The site on peptide deformylase poses a mixed chemical problem. Aliphatic and aromatic side chains lie close to acids, bases and exposed backbone, so a binder has to cover nonpolar surface without leaving polar groups stranded away from water. All structures and outcomes here are computed predictions, not laboratory measurements.

Target sequence: MALLEIRVYPDKVLREKARPIDTVDRSVRRLINNMAETMYDAPGIGLAANQVGEALRVILVDLQREDDDHGLITLVNPEIVKAEGEVVWEEGCLSVPDYFSPVKRFETVTVRGRDPDGNPREIHASGLLAVALQHEIDHLEGRLFIDLLNPIKRDMFKRRWKKRLKEAQG

Starting binder, a 66-residue miniprotein: MKEKIEKIIEQFSSFNKKLKLEYDEEKDEVIVRFGNQEQIVDLKTKKVKGKADWDLGEQMLERILE

The two are predicted to dock like this:
């Protein structure tokens, strides 16, 4: 297993639309294993393949909470098939470090996909799990949580981020 | 407003395990640590203290005062 580089905004791979996976072969399983190690080392509760430079439809979510029955969720070709309600959560992202914002998401979702063995999987999620699943699936569409900011806040974020990058160069 | 502060800390911390937040109830302060930098949110004065390359303390104060 190896740690992968987490790509940071505005890396263009974060804006790529992830490709569906036809078969979970050895290379895909290796990617999944390396993504898991990377997510836990960061540390994070979720990771999409786009964030490690691979535009493929694979996500991981692990809330790492005692009251969570699911543990590590791995979904290949995930799709939200039902969504209800709303919840606001303070979201952050490994690809947008040191920035948080309240984001409105569906409170409950049903997500379908396949597990690493290729078997069908359906997850009924609420609360933080629903938020995390929606967040990671957005990555596969080339979307970041900062896209959900109103235009004024998003413009302020972009200016602040650009200044931060310029100062880091010296 | 301890309950509100603890809920906000939970939401911020649940998504980013690298962020360290501590509510000091006696001083009515929230200590914000990210990387090797720290800010202190003084809830009595509604001011943020400390130097950092980020504004997480200001974001925290704004959410608490809403």
């Amino acid at each position: 297993m190896a740690l992968l580089e987490i790509r940071v905004y505005p890396d263009k791979v974060l804006r790529e639309k992830a490709r569906p996976i036809d078969t979970v072969d050895r290379s895909v399983r290796r990617l999944i294993n390396n993504m898991a190690e990377t997510m836990y080392d960061a540390p994070g509760i979720g990771l999409a393949a786009n964030q490690v430079g691979e535009a493929l439809r694979v996500i991981l979510v692990d809330l790492q909470r005692e009251d969570d029955d699911h543990g590590l969720i791995t979904l290949v070709n995930p799709e939200i098939v039902k969504a209800e309600g709303e919840v606001v959560w303070e979201e952050g992202c490994l690809s947008v470090p040191d920035y948080f914002s309240p984001v409105k998401r569906f409170e409950t979702v049903t997500v379908r996909g396949r597990d690493p063995d290729g078997n069908p999987r359906e997850i009924h999620a609420s609360g933080l799990l629903a938020v995390a699943l929606q967040h990671e699936i957005d990555h596969l569409e080339g979307r970041l949580f900062i896209d959900l900011l109103n235009p004024i806040k998003r413009d302020m974020f972009k200016r602040r981020w650009k200044k931060r990058l310029k100062e880091a160069q010296g | 407003m301890k309950e509100k502060i603890e809920k906000i800390i939970e939401q911020f911390s649940s998504f980013n395990k690298k962020l360290k937040l501590e509510y000091d109830e006696e001083k009515d302060e929230v200590i914000v640590r990210f990387g090797n930098q720290e800010q202190i949110v003084d809830l009595k004065t509604k001011k943020v203290k400390g130097k950092a390359d980020w504004d997480l303390g200001e974001q925290m104060l704004e959410r608490i005062l809403e």

Every substitution is in the binder. Each variant is made from, and compared with, the template, meaning the best design so far.

## Variant 1

Carrying Q to V at position 11, K to M at 18 and R to W at 63, the binder is predicted to bind far worse than the template. Q11, in the first helix, hydrogen-bonds to the backbone of target V88, and R63, in the second, forms a salt bridge with target E90. Neither replacement can do the same. Loop residue K18 only grazes target P43. No reliable pose emerges, so the cause remains open.

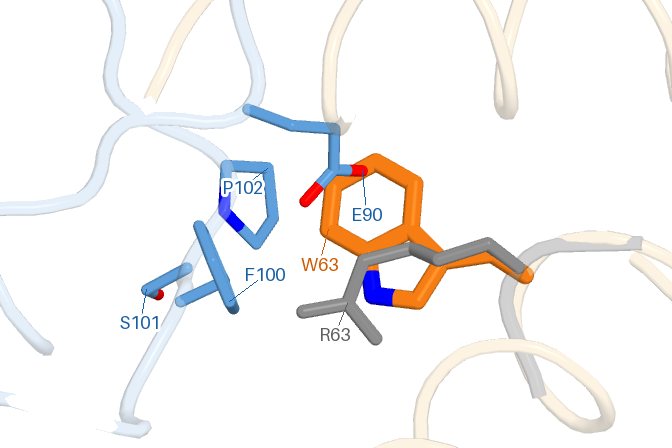
R to W at 63, overlaid on the template's pose near target E90 and P102, with the old side chain gray, the new orange and the target blue. These views use one predicted model apiece and draw its polar contacts as dashes; the description keeps to bonds found in a majority of the models.

## Variant 2

Bearing F to Y at position 15, N to D at 16 and K to A at 17, the binder is expected to bind much less strongly. F15, in the first helix, sits in a largely nonpolar pocket that includes target I45, W89, L128, V131 and H135. An added hydroxyl may fit poorly there, but the pose is uncertain, and the loop residues covering target F100, P43 and I45 change too.

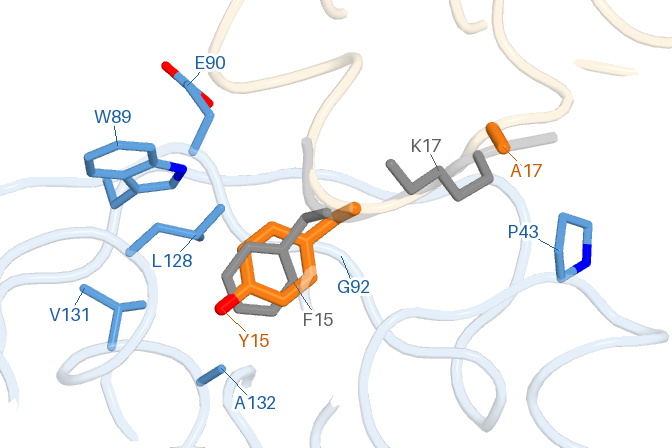
F to Y at 15 and K to A at 17, with target P43, W89 and L128.

## Variant 3

For F to V at position 15, K to Y at 17 and D to M at 53, the model expects binding to fall sharply. Valine is nonpolar but probably too short to fill the pocket, while loop residue D53 has little contact with target R164 to lose. Without a trustworthy pose, this remains an inference.

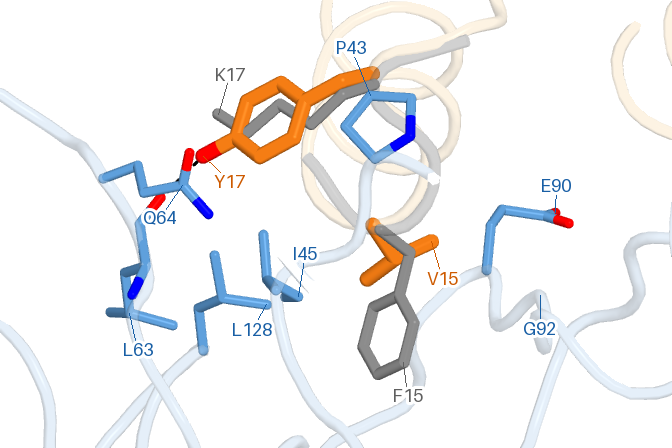
F to V at 15 and K to Y at 17, with target P43, I45 and L128.

## Variant 4

Predicted binding with D to Q at position 55, Q to T at 59 and R to Y at 63 worsens greatly. The charges that pair D55 with target R160 and R63 with target E90 both disappear. Threonine may also fall short of the target F100 backbone, which Q59 hydrogen-bonds from the second helix. The model cannot place this variant with confidence.

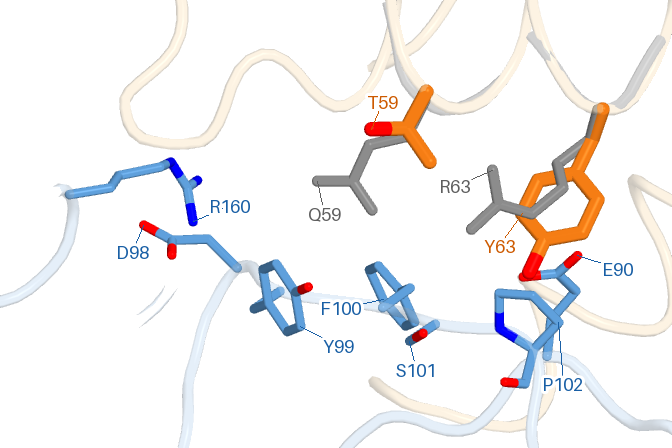
R to Y at 63 and Q to T at 59, overlaid on the template's pose near target E90 and F100.

## Variant 5

Carrying R to I at position 63 alone, the binder is predicted to bind much like the template. Isoleucine gives up the salt bridge to target E90 and rests against target F100 and P102, while binder N16 gains a hydrogen bond to the target G92 backbone. The bridge therefore seems replaceable. The template is unchanged.

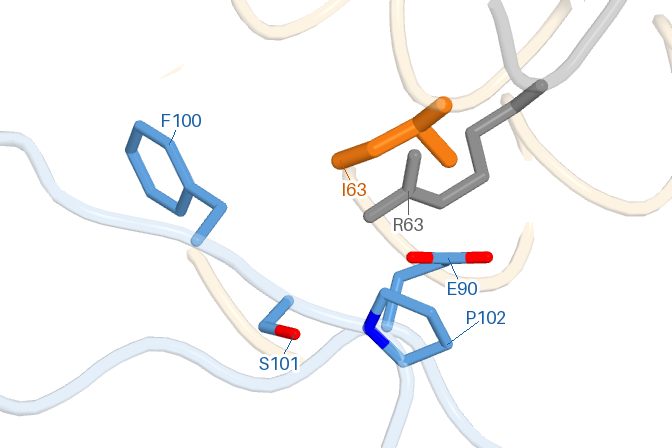
R to I at 63, with target E90, F100 and P102.

## Variant 6

Bearing F to Q at position 15 and K to V at 18, the binder is modelled as binding far less strongly, and has no dependable pose. K18 makes so little contact that suspicion falls on position 15, where a polar amide would pay to shed water in a greasy pocket.

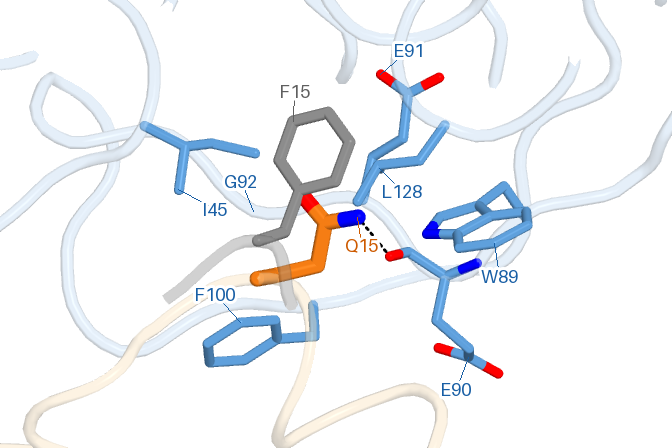
F to Q at 15, with target I45, W89 and L128.

## Variant 7

For Q to G at position 11, K to E at 17 and L to I at 56, the model expects binding to fall. Glycine removes the side chain lying on target W89 and E90 and may loosen the helix. Glutamate brings an acid toward nonpolar target P43 and I45, and isoleucine reshapes a contact with target D98 and F100. The pose is too uncertain to separate these effects.

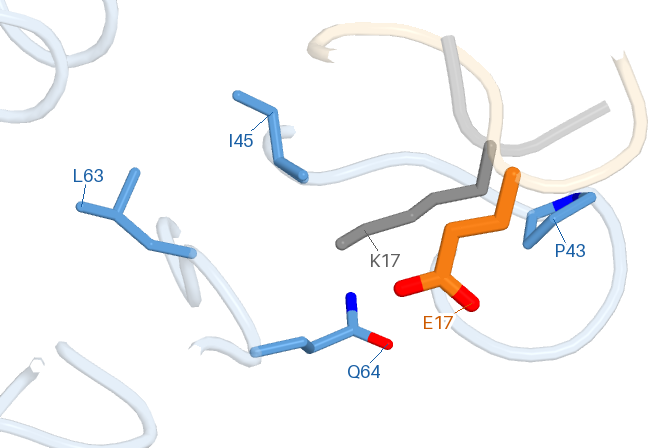
K to E at 17, with target P43, I45 and Q64.

## Variant 8

Predicted binding with K to L at position 17 improves greatly. Both side chains lie against target P43 and I45, but leucine presumably covers this nonpolar patch without drawing a charge toward it. Binder Q59 also gains contact with target R160. This variant becomes the template.

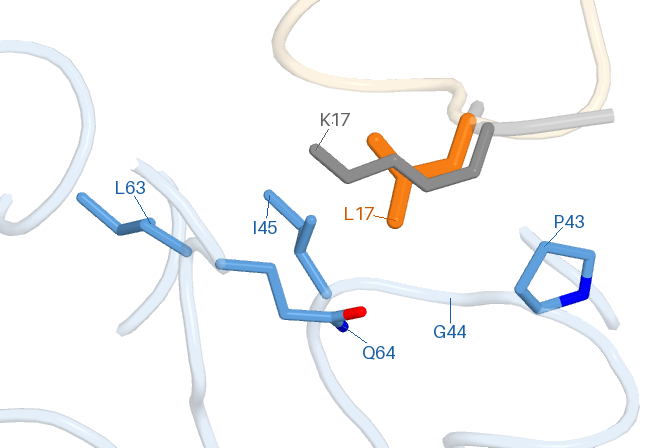
K to L at 17, with target P43, G44 and I45.

## Variant 9

Carrying Q to N at position 11, N to H at 16 and L to R at 17, the binder is predicted to bind far worse. Arginine returns a charge to the patch just covered by leucine. The other substitutions may disturb hydrogen bonds to the target backbone, from Q11 to V88 and from N16 to G92. No credible pose is available to check this.

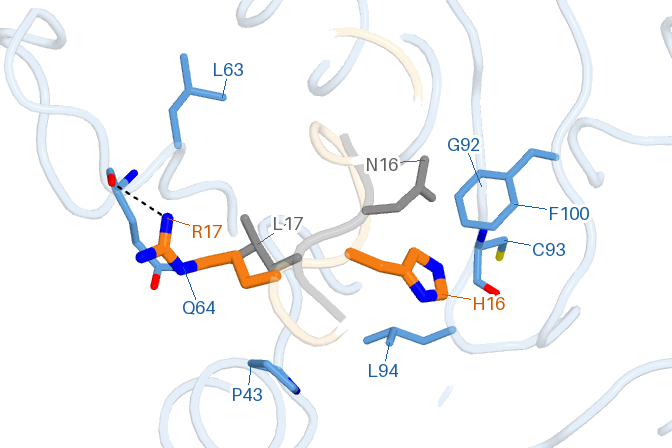
L to R at 17 and N to H at 16, with target P43, G92 and F100.

## Variant 10

Bearing E to M at position 10, Q to F at 11 and F to K at 15, the binder is expected to bind much less strongly, and its placement is unresolved. The first helix loses the acid that pairs with target R65 and the amide that bonds to target V88. Lysine would also put a charge into the nonpolar pocket.

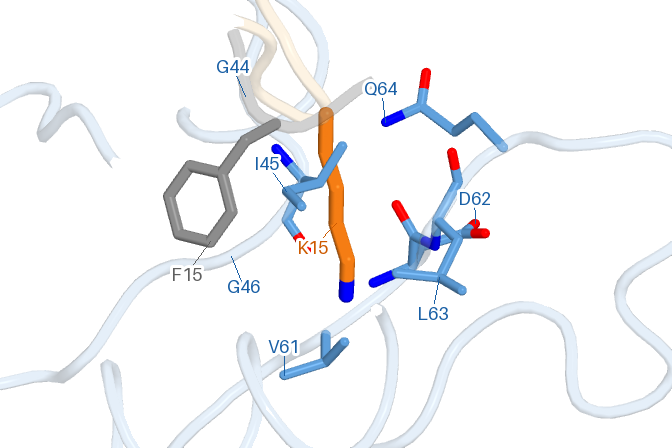
F to K at 15, overlaid on the template's pose near target G44, I45 and Q64.

## Variant 11

For F to T at position 15, L to S at 17 and F to Y at 34, the model expects binding to fall steeply. Of the pocket residues, threonine keeps only target I45. Serine merely brushes target P43, and tyrosine, on the binder's second strand, hardly reaches target D98. Lost packing is the likely cost, and new polar contacts elsewhere do not repay it.

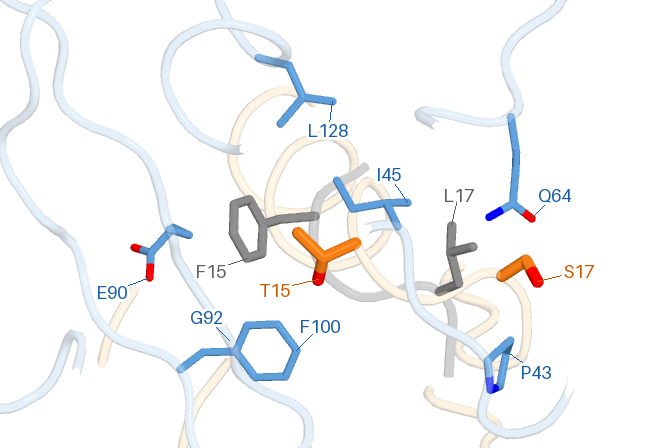
F to T at 15 and L to S at 17, with target P43, I45 and L128.

## Variant 12

Predicted binding with S to V at position 14, K to W at 18 and Q to K at 59 worsens greatly. The pose shifts, and tryptophan spreads over target P43, G44, I45 and Q64. However, valine loses the serine's hydrogen bond to target W89, and lysine trades bonds to the target D98 and F100 backbone for a salt bridge with E90. The new contacts apparently fail to replace the old.

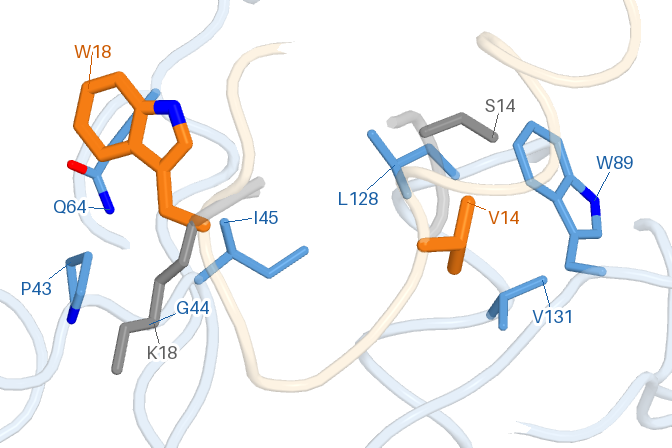
K to W at 18 and S to V at 14, with the old binder overlaid on the new pose near target P43 and W89.

## Variant 13

Carrying I to L at position 8 and N to R at 16, the binder is predicted to bind better. Leucine reaches target E90 from the first helix, where isoleucine has no steady contact. Arginine gives up the hydrogen bond to target G92 but lies along G92, C93 and F100, plausibly using its long aliphatic stem. Either could be responsible, and both enter the template.

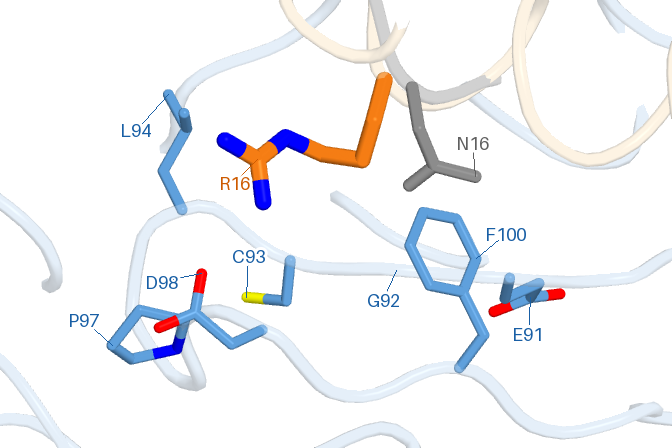
N to R at 16, with target G92, C93 and F100.

## Variant 14

Bearing S to V at position 14, L to M at 19 and R to N at 63, the binder is expected to bind far less strongly. S14 now touches the target only lightly, loop residue L19 rests on target F100, and asparagine may cover target P102 less well than arginine or isoleucine. With no convincing pose, the contacts do not explain so large a loss.

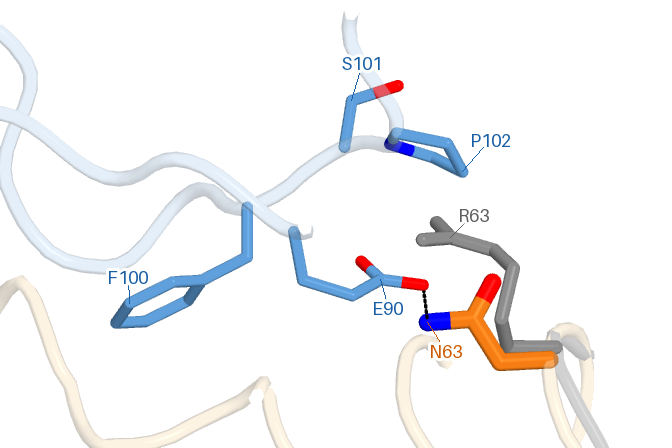
R to N at 63, with target E90, F100 and P102.

## Variant 15

For Q to R at position 59 alone, the model expects binding to fall sharply. Arginine keeps the hydrogen bond to the target F100 backbone and gains a salt bridge with E90, but abandons D98 and Y99. Binder L8 and Q11 also lose contacts with target E90. Like lysine earlier, a base here turns toward that acid, probably disturbing its other partners.

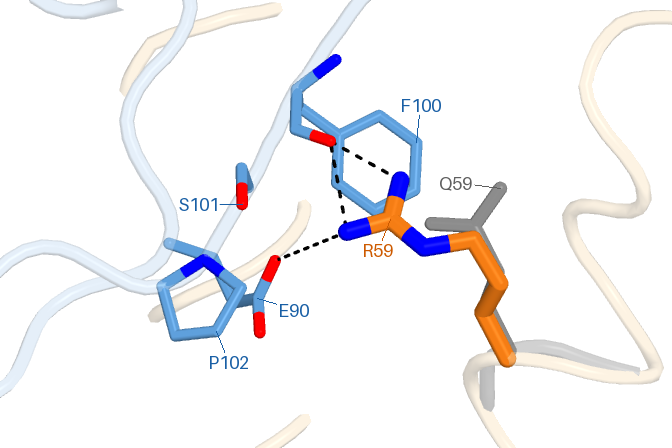
Q to R at 59, with the old binder overlaid on the new pose near target E90 and F100.

## Variant 16

Predicted binding with L to Y at position 8, Q to I at 11 and R to W at 63 worsens greatly. All three original residues touch target E90. The replacements may crowd it with rings while removing its polar partners, though the model settles on no firm pose.

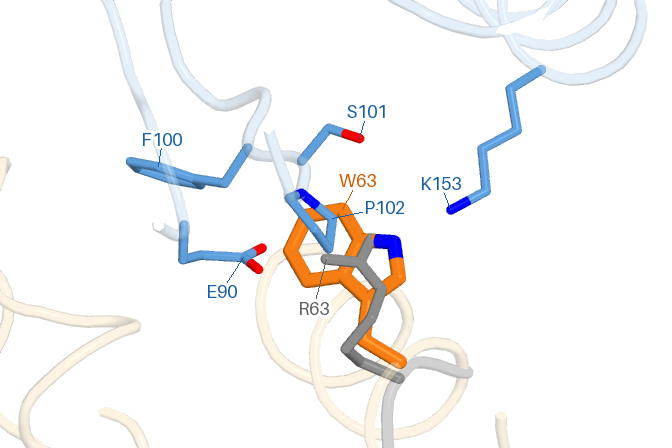
R to W at 63, with target E90, F100 and P102.

## Variant 17

Carrying E to D at position 10, F to Q at 34 and L to V at 56, the binder is predicted to bind better. Aspartate forms a salt bridge with target R65, and glutamine hydrogen-bonds to target D98; their predecessors in the template scarcely touch these residues. Valine preserves the packing on target D98 and F100, and binder D55 gains a bridge to target R164. Better polar pairing may explain the gain, but no substitution is isolated. All three are kept.

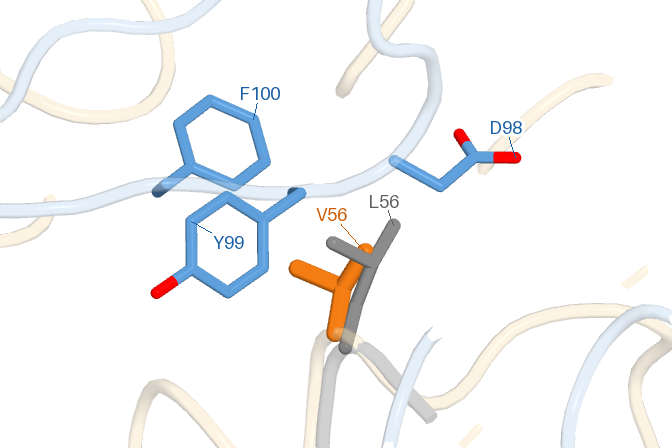
L to V at 56, with target D98, Y99 and F100.

## What the target asks of a binder

Variant 17 is the best design overall, with a confidently modelled interface and far better predicted binding than the start. It differs from the start at L8, D10, R16, L17, Q34 and V56.

Final binder: MKEKIEKLIDQFSSFRLKLKLEYDEEKDEVIVRQGNQEQIVDLKTKKVKGKADWDVGEQMLERILE

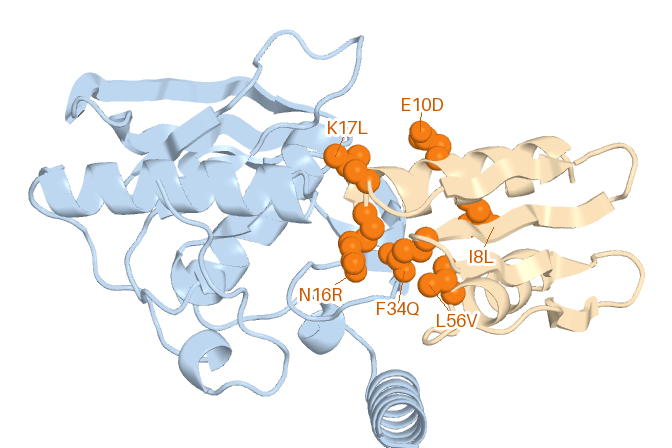
The final complex, with the target pale blue, the binder pale orange and the changed side chains as orange spheres.

The predictions favor a nonpolar center: phenylalanine at binder position 15 in the pocket around target W89 and L128, and leucine at 17 on target P43 and I45. Binder F12, R16, L19 and V56 supply hydrocarbon surface around target F100. Glutamines at 11 and 59 suit the target's exposed backbone. At the edges, the favored design pairs acids at binder 10, 55 and 62 with target arginines, and an amide at 34 with target D98. Position 63 accepts arginine or isoleucine.

The predictions argue against a charge at 17 and a base at 59, even one that gains a salt bridge. They also discourage replacing Q11 or F15, although neither is ever changed alone.